The target is the nickel-type superoxide dismutase maturation protease from a Chloroflexota bacterium.

Target sequence: MPGRRWRFAAFPMRIHGSSMLPLLPEGALVLAVPVSARTVLRVGDVVAARRPDRPQVELIKRISEIRAPGTYYLLGDNPLESTDSRHFGVVTQEHMTARVRWRYWPFPPRALS

Starting nanobody sequence: QVQLQESGGGLVQAGGSLRLSCAASGSIESLSFVGWYRQAPGKQRELVAHSFGEDFIGYADSVKGRFTISRDNAKNTVYLQMNSLKPEDTAVYYCNALNTSAGRSDKPYWGQGTQVTVSS

A model of the two together, with the target as the first chain:
Amino acid sequence: MPGRRWRFAAFPMRIHGSSMLPLLPEGALVLAVPVSARTVLRVGDVVAARRPDRPQVELIKRISEIRAPGTYYLLGDNPLESTDSRHFGVVTQEHMTARVRWRYWPFPPRALS
Amino acid sequence: QVQLQESGGGLVQAGGSLRLSCAASGSIESLSFVGWYRQAPGKQRELVAHSFGEDFIGYADSVKGRFTISRDNAKNTVYLQMNSLKPEDTAVYYCNALNTSAGRSDKPYWGQGTQVTVSS
């Protein structure tokens, strides 16, 4: 198959904060893959994204809704502890940096979509 | 599909060494993630060591400097070299692997476990 093999581009991340509880507690270790302009994202995907009103801030959230092609409404799994699209609106594709695919710590390991 | 089988466990005196093997029934080059977990009696299963491709290798703090994870692609086997063993290392050790394909089908594989017992 032509093109890049995604599994070799994947990288580890450590989760901070409580916005994705119960699945991703503070210190959770996950496997992520980069997102490009051509990456197809779906409702339910867990993503790393730059906050549109503060692009230096990167956060981990779940795609709750796709409002238009490349336009996503992001929510934390733990709404009481999450700053998300309820506060800063939709996030567009150019602000998406990675899709989080797999939690390998804490036990048990689990797919995130 | 891939099946994983651990071996190399056993009884060893404190300070000794063991090498665990995790033999795969298919190519390990397609396995993006390989991890060793362990579960001691009455404890939760914990991540001990992991390898993600050739670029990222990590260890639990309790085993850093003593344990080394490695792969042999020609033998489709992942290893955990365990040196300077302590009684606290006593556990069943499990191999875990994940194929992170470009698609949406992430399929994890687990071995059956191998017992390591470290006597004082």

All structures and binding outcomes here are computer predictions, not measurements.

## Design 1: G53N

The starting binder has no reliable pose, so its G53 (CDR2, numbered sequentially along the chain) has no contacts to assign. What does asparagine do here?

Result: Computed binding goes up sharply, and this design becomes the parent. N53 only grazes target A9 and A10, which hardly explains so large a gain.

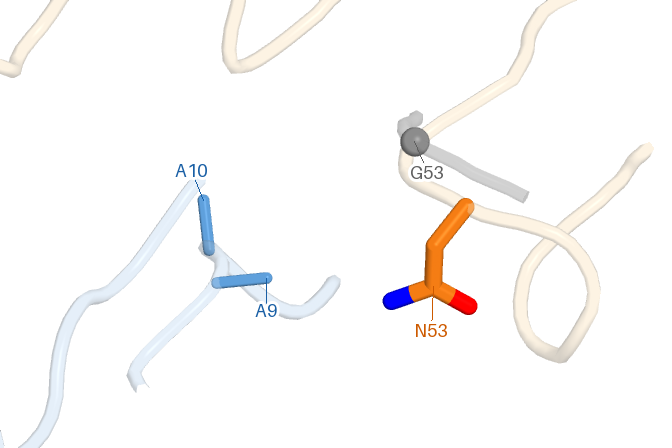
G53N is shown near target A9 and A10, with the old residue gray, the new one orange and the target's residues blue. The close-ups each come from a single predicted structure, whose polar contacts are dashed; some don't hold up in repeat predictions, and the text doesn't count them.

## Design 2: R104G

In CDR3, binder R104 forms a salt bridge with target D45, hydrogen-bonds to the target's V40 backbone and lies near its positive R42 and R99. What if the side chain is removed?

Result: The design scores below the parent and is dropped. G104 makes a backbone hydrogen bond to target R101, which probably cannot replace arginine's polar contacts.

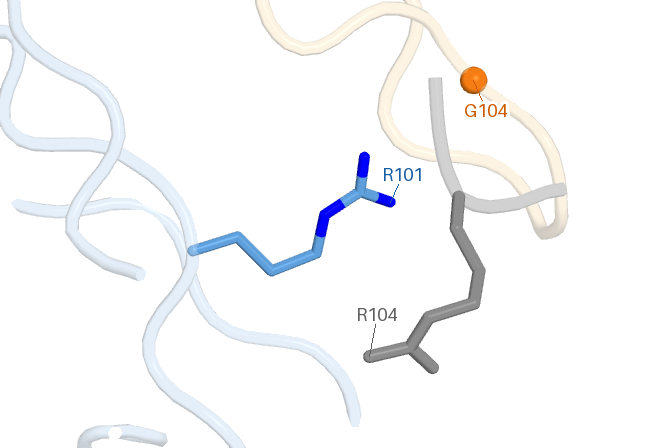
R104G appears beside target R101, with the old binder laid onto the new pose.

## Design 3: N53D+D106E

Binder N53 grazes target A9 and A10, while D106 in CDR3 forms a salt bridge with target R101. How do aspartate at 53 and glutamate at 106 fare?

Result: The predicted effect is probably negative, so the parent stays. The pose shifts, D53 pairs with target R7, and E106 holds target R101 only by a backbone hydrogen bond. The lost salt bridge may matter, but neither replacement is tested alone.

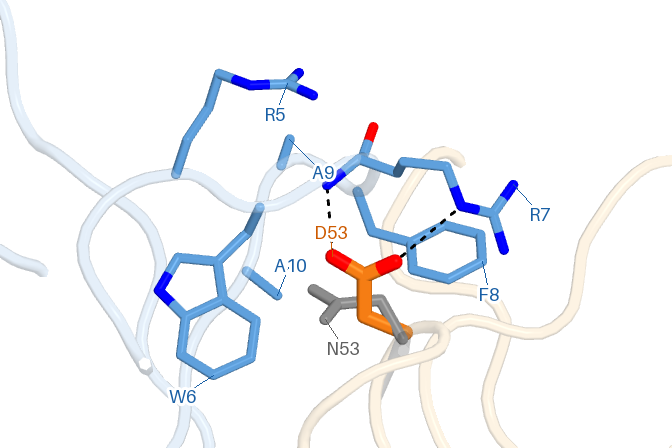
N53D is shown with target R5 through A10.

## Design 4: R104D

Binder R104 pairs with target D45, yet sits close to the target's like-charged R42 and R99. What does reversing its charge do?

Result: Computed binding goes down steeply, and the parent is kept. No dependable pose remains, perhaps because aspartate is too short and repels target D45.

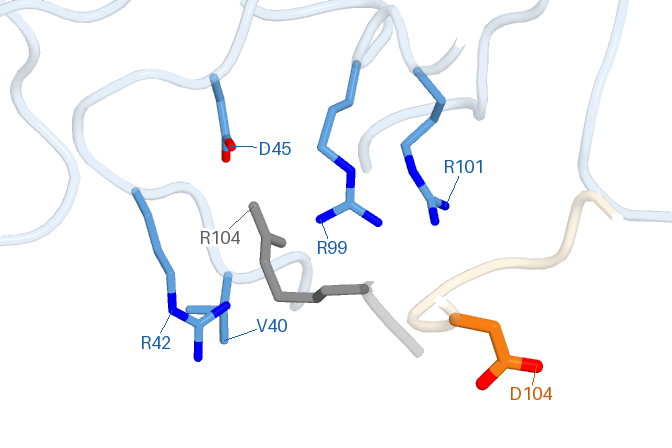
R104D is shown among target V40, R42, D45 and R99.

## Design 5: T100S

Binder T100 in CDR3 rests against target L31 and R101, with a backbone hydrogen bond to the latter. How does serine, one methyl group smaller, compare?

Result: It is predicted to bind far worse and is discarded. The binder cannot be placed reliably, suggesting that nonpolar bulk matters here.

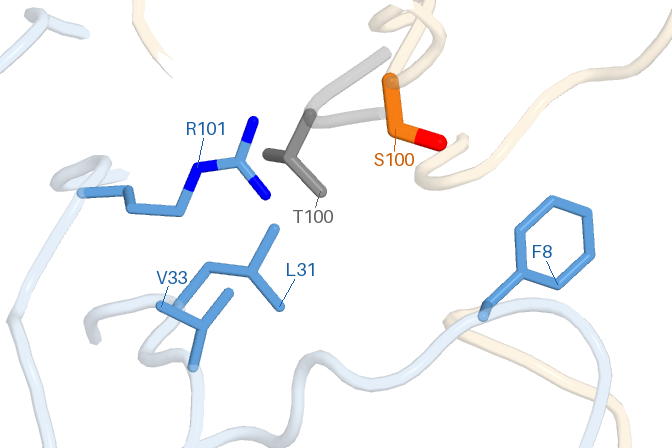
T100S is shown with target F8, L31, V33 and R101.

## Design 6: R104Y

Besides bonding to target V40 and D45, binder R104 lies against target R42. What happens with tyrosine, also large but uncharged?

Result: The design scores far below the parent, which stands. It has no trustworthy pose, so size apparently cannot substitute for arginine's flexible reach and positive tip.

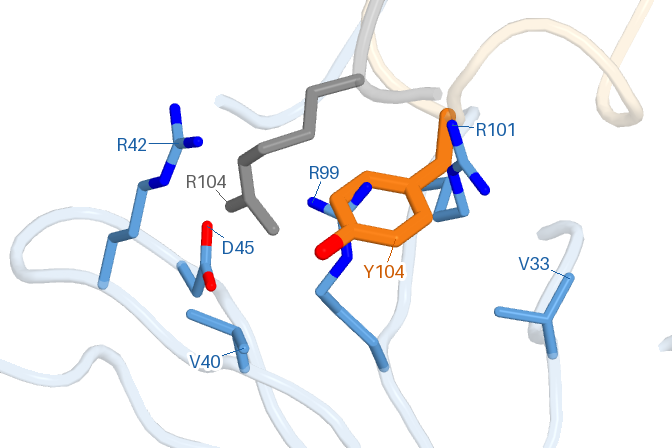
R104Y is laid onto the parent's pose near target V40, R42, D45 and R99.

## Design 7: F52V

Binder F52 in CDR2 touches target A10, F11, P12, L31 and Y104. What does a smaller hydrophobic residue do?

Result: Computed binding goes up, and F52V joins the parent. V52 keeps target F11, P12 and L31. Its contacts do not explain the gain, though valine may fit this nonpolar patch with less crowding.

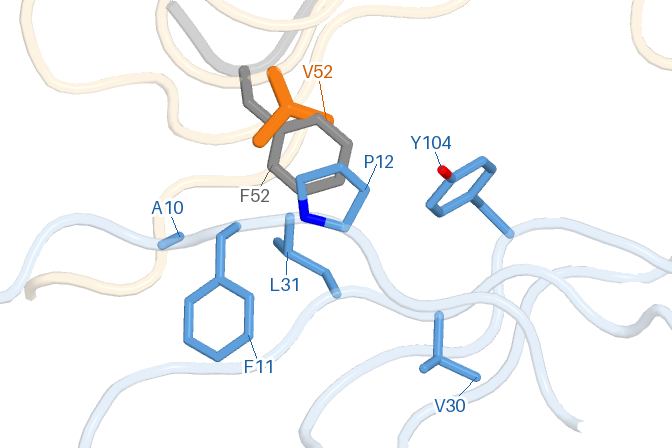
F52V is shown with target A10, F11, P12, L31 and Y104.

## Design 8: L31F

The binder's own L31, in CDR1, makes no lasting contact with the target. Does phenylalanine change the prediction?

Result: Computed binding is about the same, and leucine stays. The ring also finds no steady partner, which likely explains why.

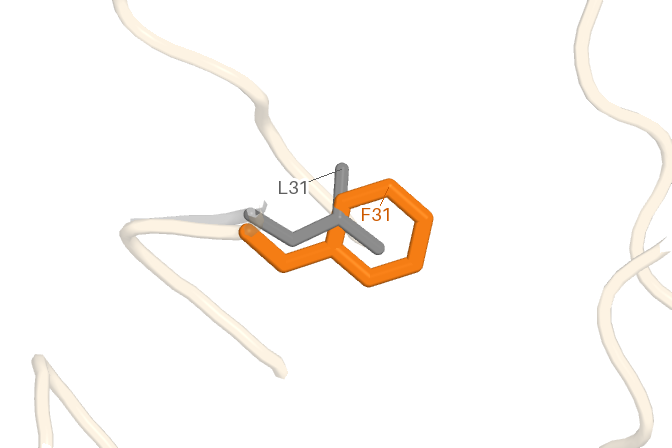
Binder L31F is shown with no target residue near enough to draw.

## Design 9: L98S

Binder L98 in CDR3 leans on target W102. How does a small polar residue fare there?

Result: The predicted effect is strongly negative, so L98 remains. Serine still touches target W102, but probably covers its aromatic surface much less well.

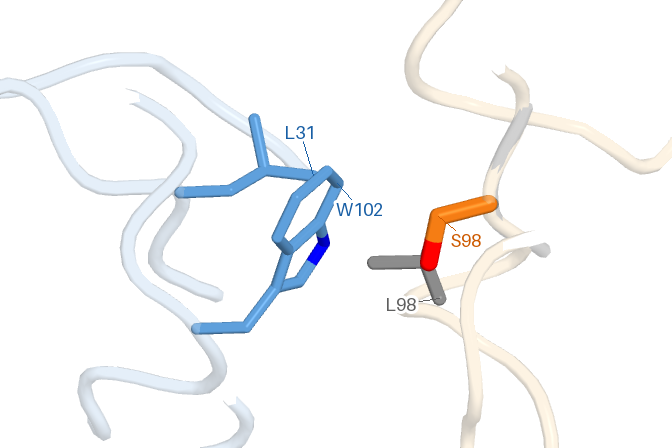
L98S is shown beside target L31 and W102.

## Design 10: T100L

In the current parent, binder T100 touches target R101 and makes a backbone hydrogen bond to it. What does leucine do?

Result: The design is predicted to bind better and becomes the parent. L100 contacts target L31 and R101, and binder F33 also reaches target L31. Together with T100S, this suggests that the site rewards hydrophobic bulk.

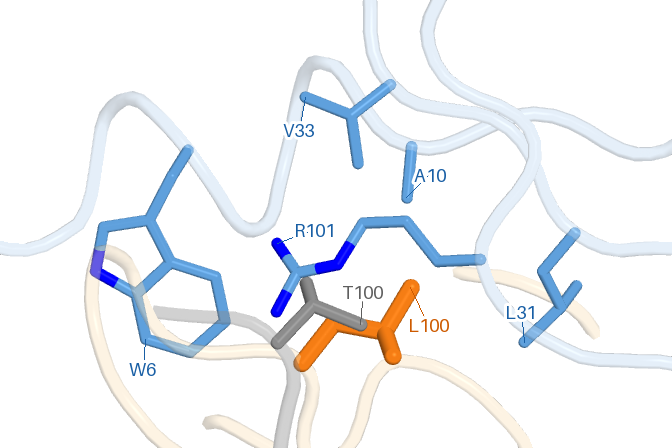
T100L is shown among target A10, L31, V33 and R101.

## Design 11: S32N+D55R

Binder S32 in CDR1 only brushes target A10, and D55 in CDR2 has no steady partner. What follows from replacing both?

Result: The pair is expected to help, and both are carried forward. N32 hydrogen-bonds to the target's F8 backbone and rests on its A10, while binder E29 and L31 gain backbone hydrogen bonds to target W6. R55 makes no lasting contact. Closer pairing with this target loop may explain the gain, but the replacements' shares cannot be separated.

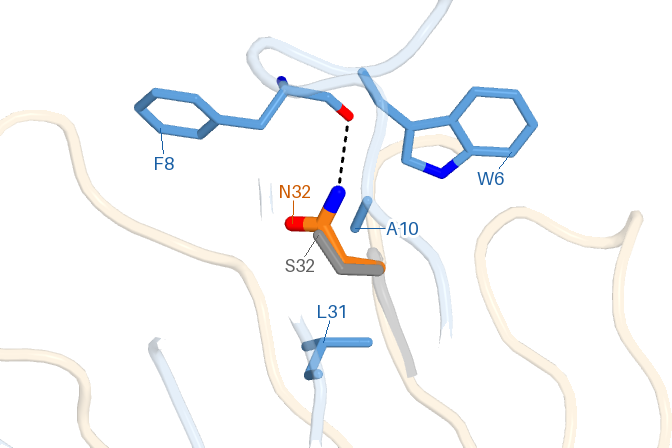
S32N is shown with target W6, F8, A10 and L31.

## Design 12: N53L

Binder N53 now touches target W6 and A10 and hydrogen-bonds to the target's F8 backbone. How does leucine, similar in size but nonpolar, compare?

Result: Computed binding goes down, and N53 is retained. Leucine contacts target R7, F8 and A10, but the hydrogen bonds from binder positions 29, 31, 32 and 53 disappear. The amide likely supports that network.

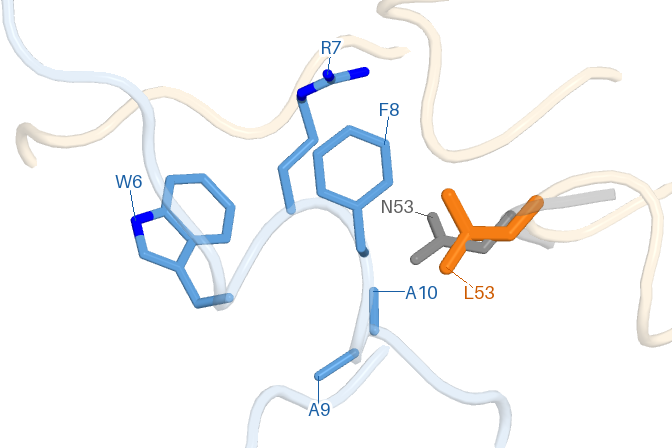
N53L is shown along target W6 through A10.

## Design 13: F33D+H50S

Binder F33 in CDR1 and H50 in CDR2 both press against target Y104, and H50 also hydrogen-bonds to it. What do aspartate and serine do in their places?

Result: The design is predicted to bind far worse and is set aside. It has no reliable pose, plausibly because target Y104 loses both neighboring rings, though either replacement could be responsible.

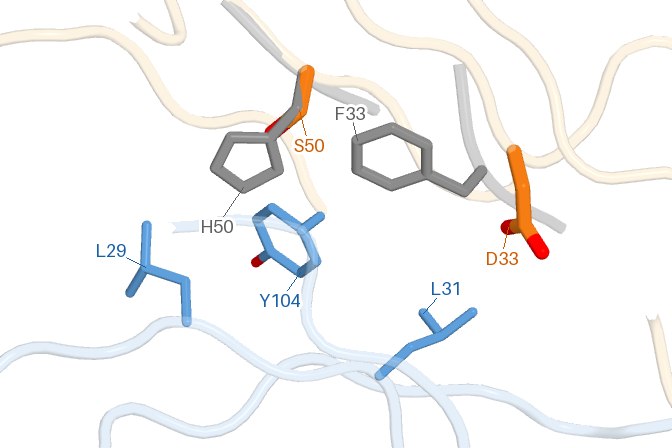
F33D+H50S is laid onto the parent's pose near target L29, L31 and Y104.

## Design 14: F56Y

Binder F56 in CDR2 lies against target F11 and P12. What does adding a hydroxyl do?

Result: The predicted effect is roughly neutral, and the parent stays. Tyrosine keeps the same contacts, so the shared ring probably does the work.

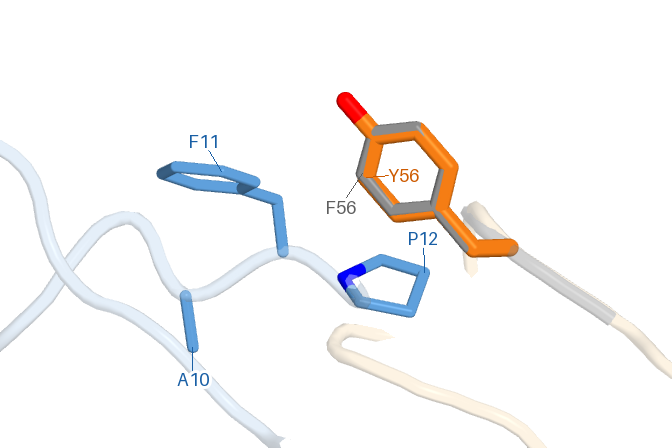
F56Y is shown beside target A10, F11 and P12.

## Design 15: N53G+R104N

Binder N53 engages target W6, F8 and A10, while binder R104 engages target V40, R42, D45 and R99. How do glycine and asparagine fare?

Result: The pair is expected to hurt and is not kept. Neither new residue holds a steady contact. Binder E29 and L31 lose their bonds to target W6, and binder E54 loses its salt bridge with target R5. Both replacements may contribute.

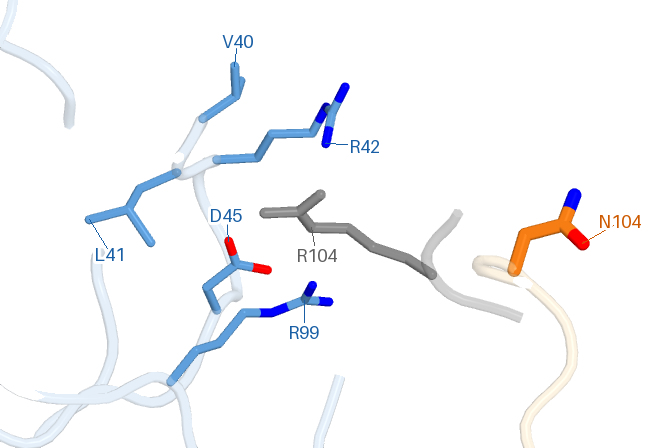
R104N is shown with target V40, R42, D45 and R99.

## Design 16: F33W

Binder F33 sits against target Y104. What does a larger aromatic side chain do?

Result: The design scores below the parent, so F33 stays. W33 still touches target Y104, but binder H50 loses its hydrogen bond there. Binder L47 also loses target W105, and binder G103 its bond to target R101. The bigger ring may push the surfaces out of alignment.

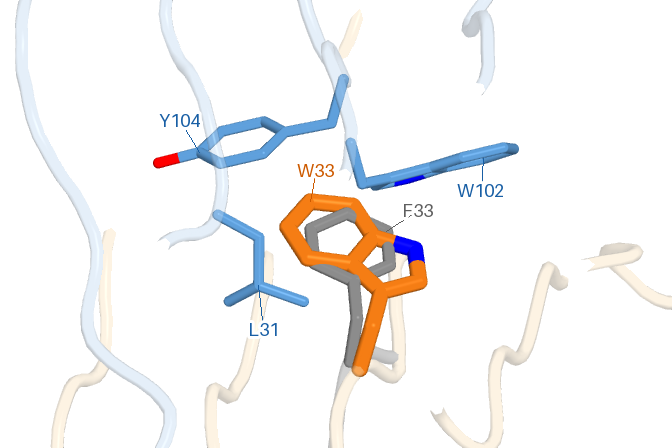
F33W is shown near target L31, W102 and Y104.

## What the predictions favor

The best design carries S32N+F52V+G53N+D55R+T100L and is predicted to bind far better than the start.

Final sequence: QVQLQESGGGLVQAGGSLRLSCAASGSIESLNFVGWYRQAPGKQRELVAHSVNERFIGYADSVKGRFTISRDNAKNTVYLQMNSLKPEDTAVYYCNALNLSAGRSDKPYWGQGTQVTVSS

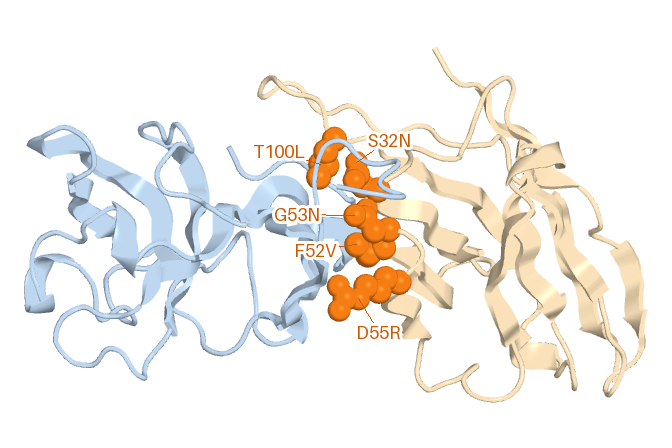
The final complex is shown with the target pale blue, the binder pale orange and side chains that differ from the start as orange spheres.

In the binder's CDR3, the predictions favor leucine at 98 against target W102, leucine at 100 against target L31 and R101, and arginine at 104 reaching target D45 and the V40 backbone. Less certainly, they favor aspartate at 106 opposite target R101.

In CDR1 and CDR2, they favor asparagine at 53, and possibly 32, for hydrogen bonds to the target's F8 backbone. Target F11 and P12 suit a compact valine at binder 52 and either phenylalanine or tyrosine at 56. Target Y104 suits binder F33 and H50, while framework Y37, R45, L47 and W110 cover the target's nearby W105, F107 and P109, contacts left untested.

The predictions argue against serine at binder 98 or 100, glycine or leucine at 53, giving up arginine at 104, enlarging the ring at 33, or making 33 and 50 both small and polar.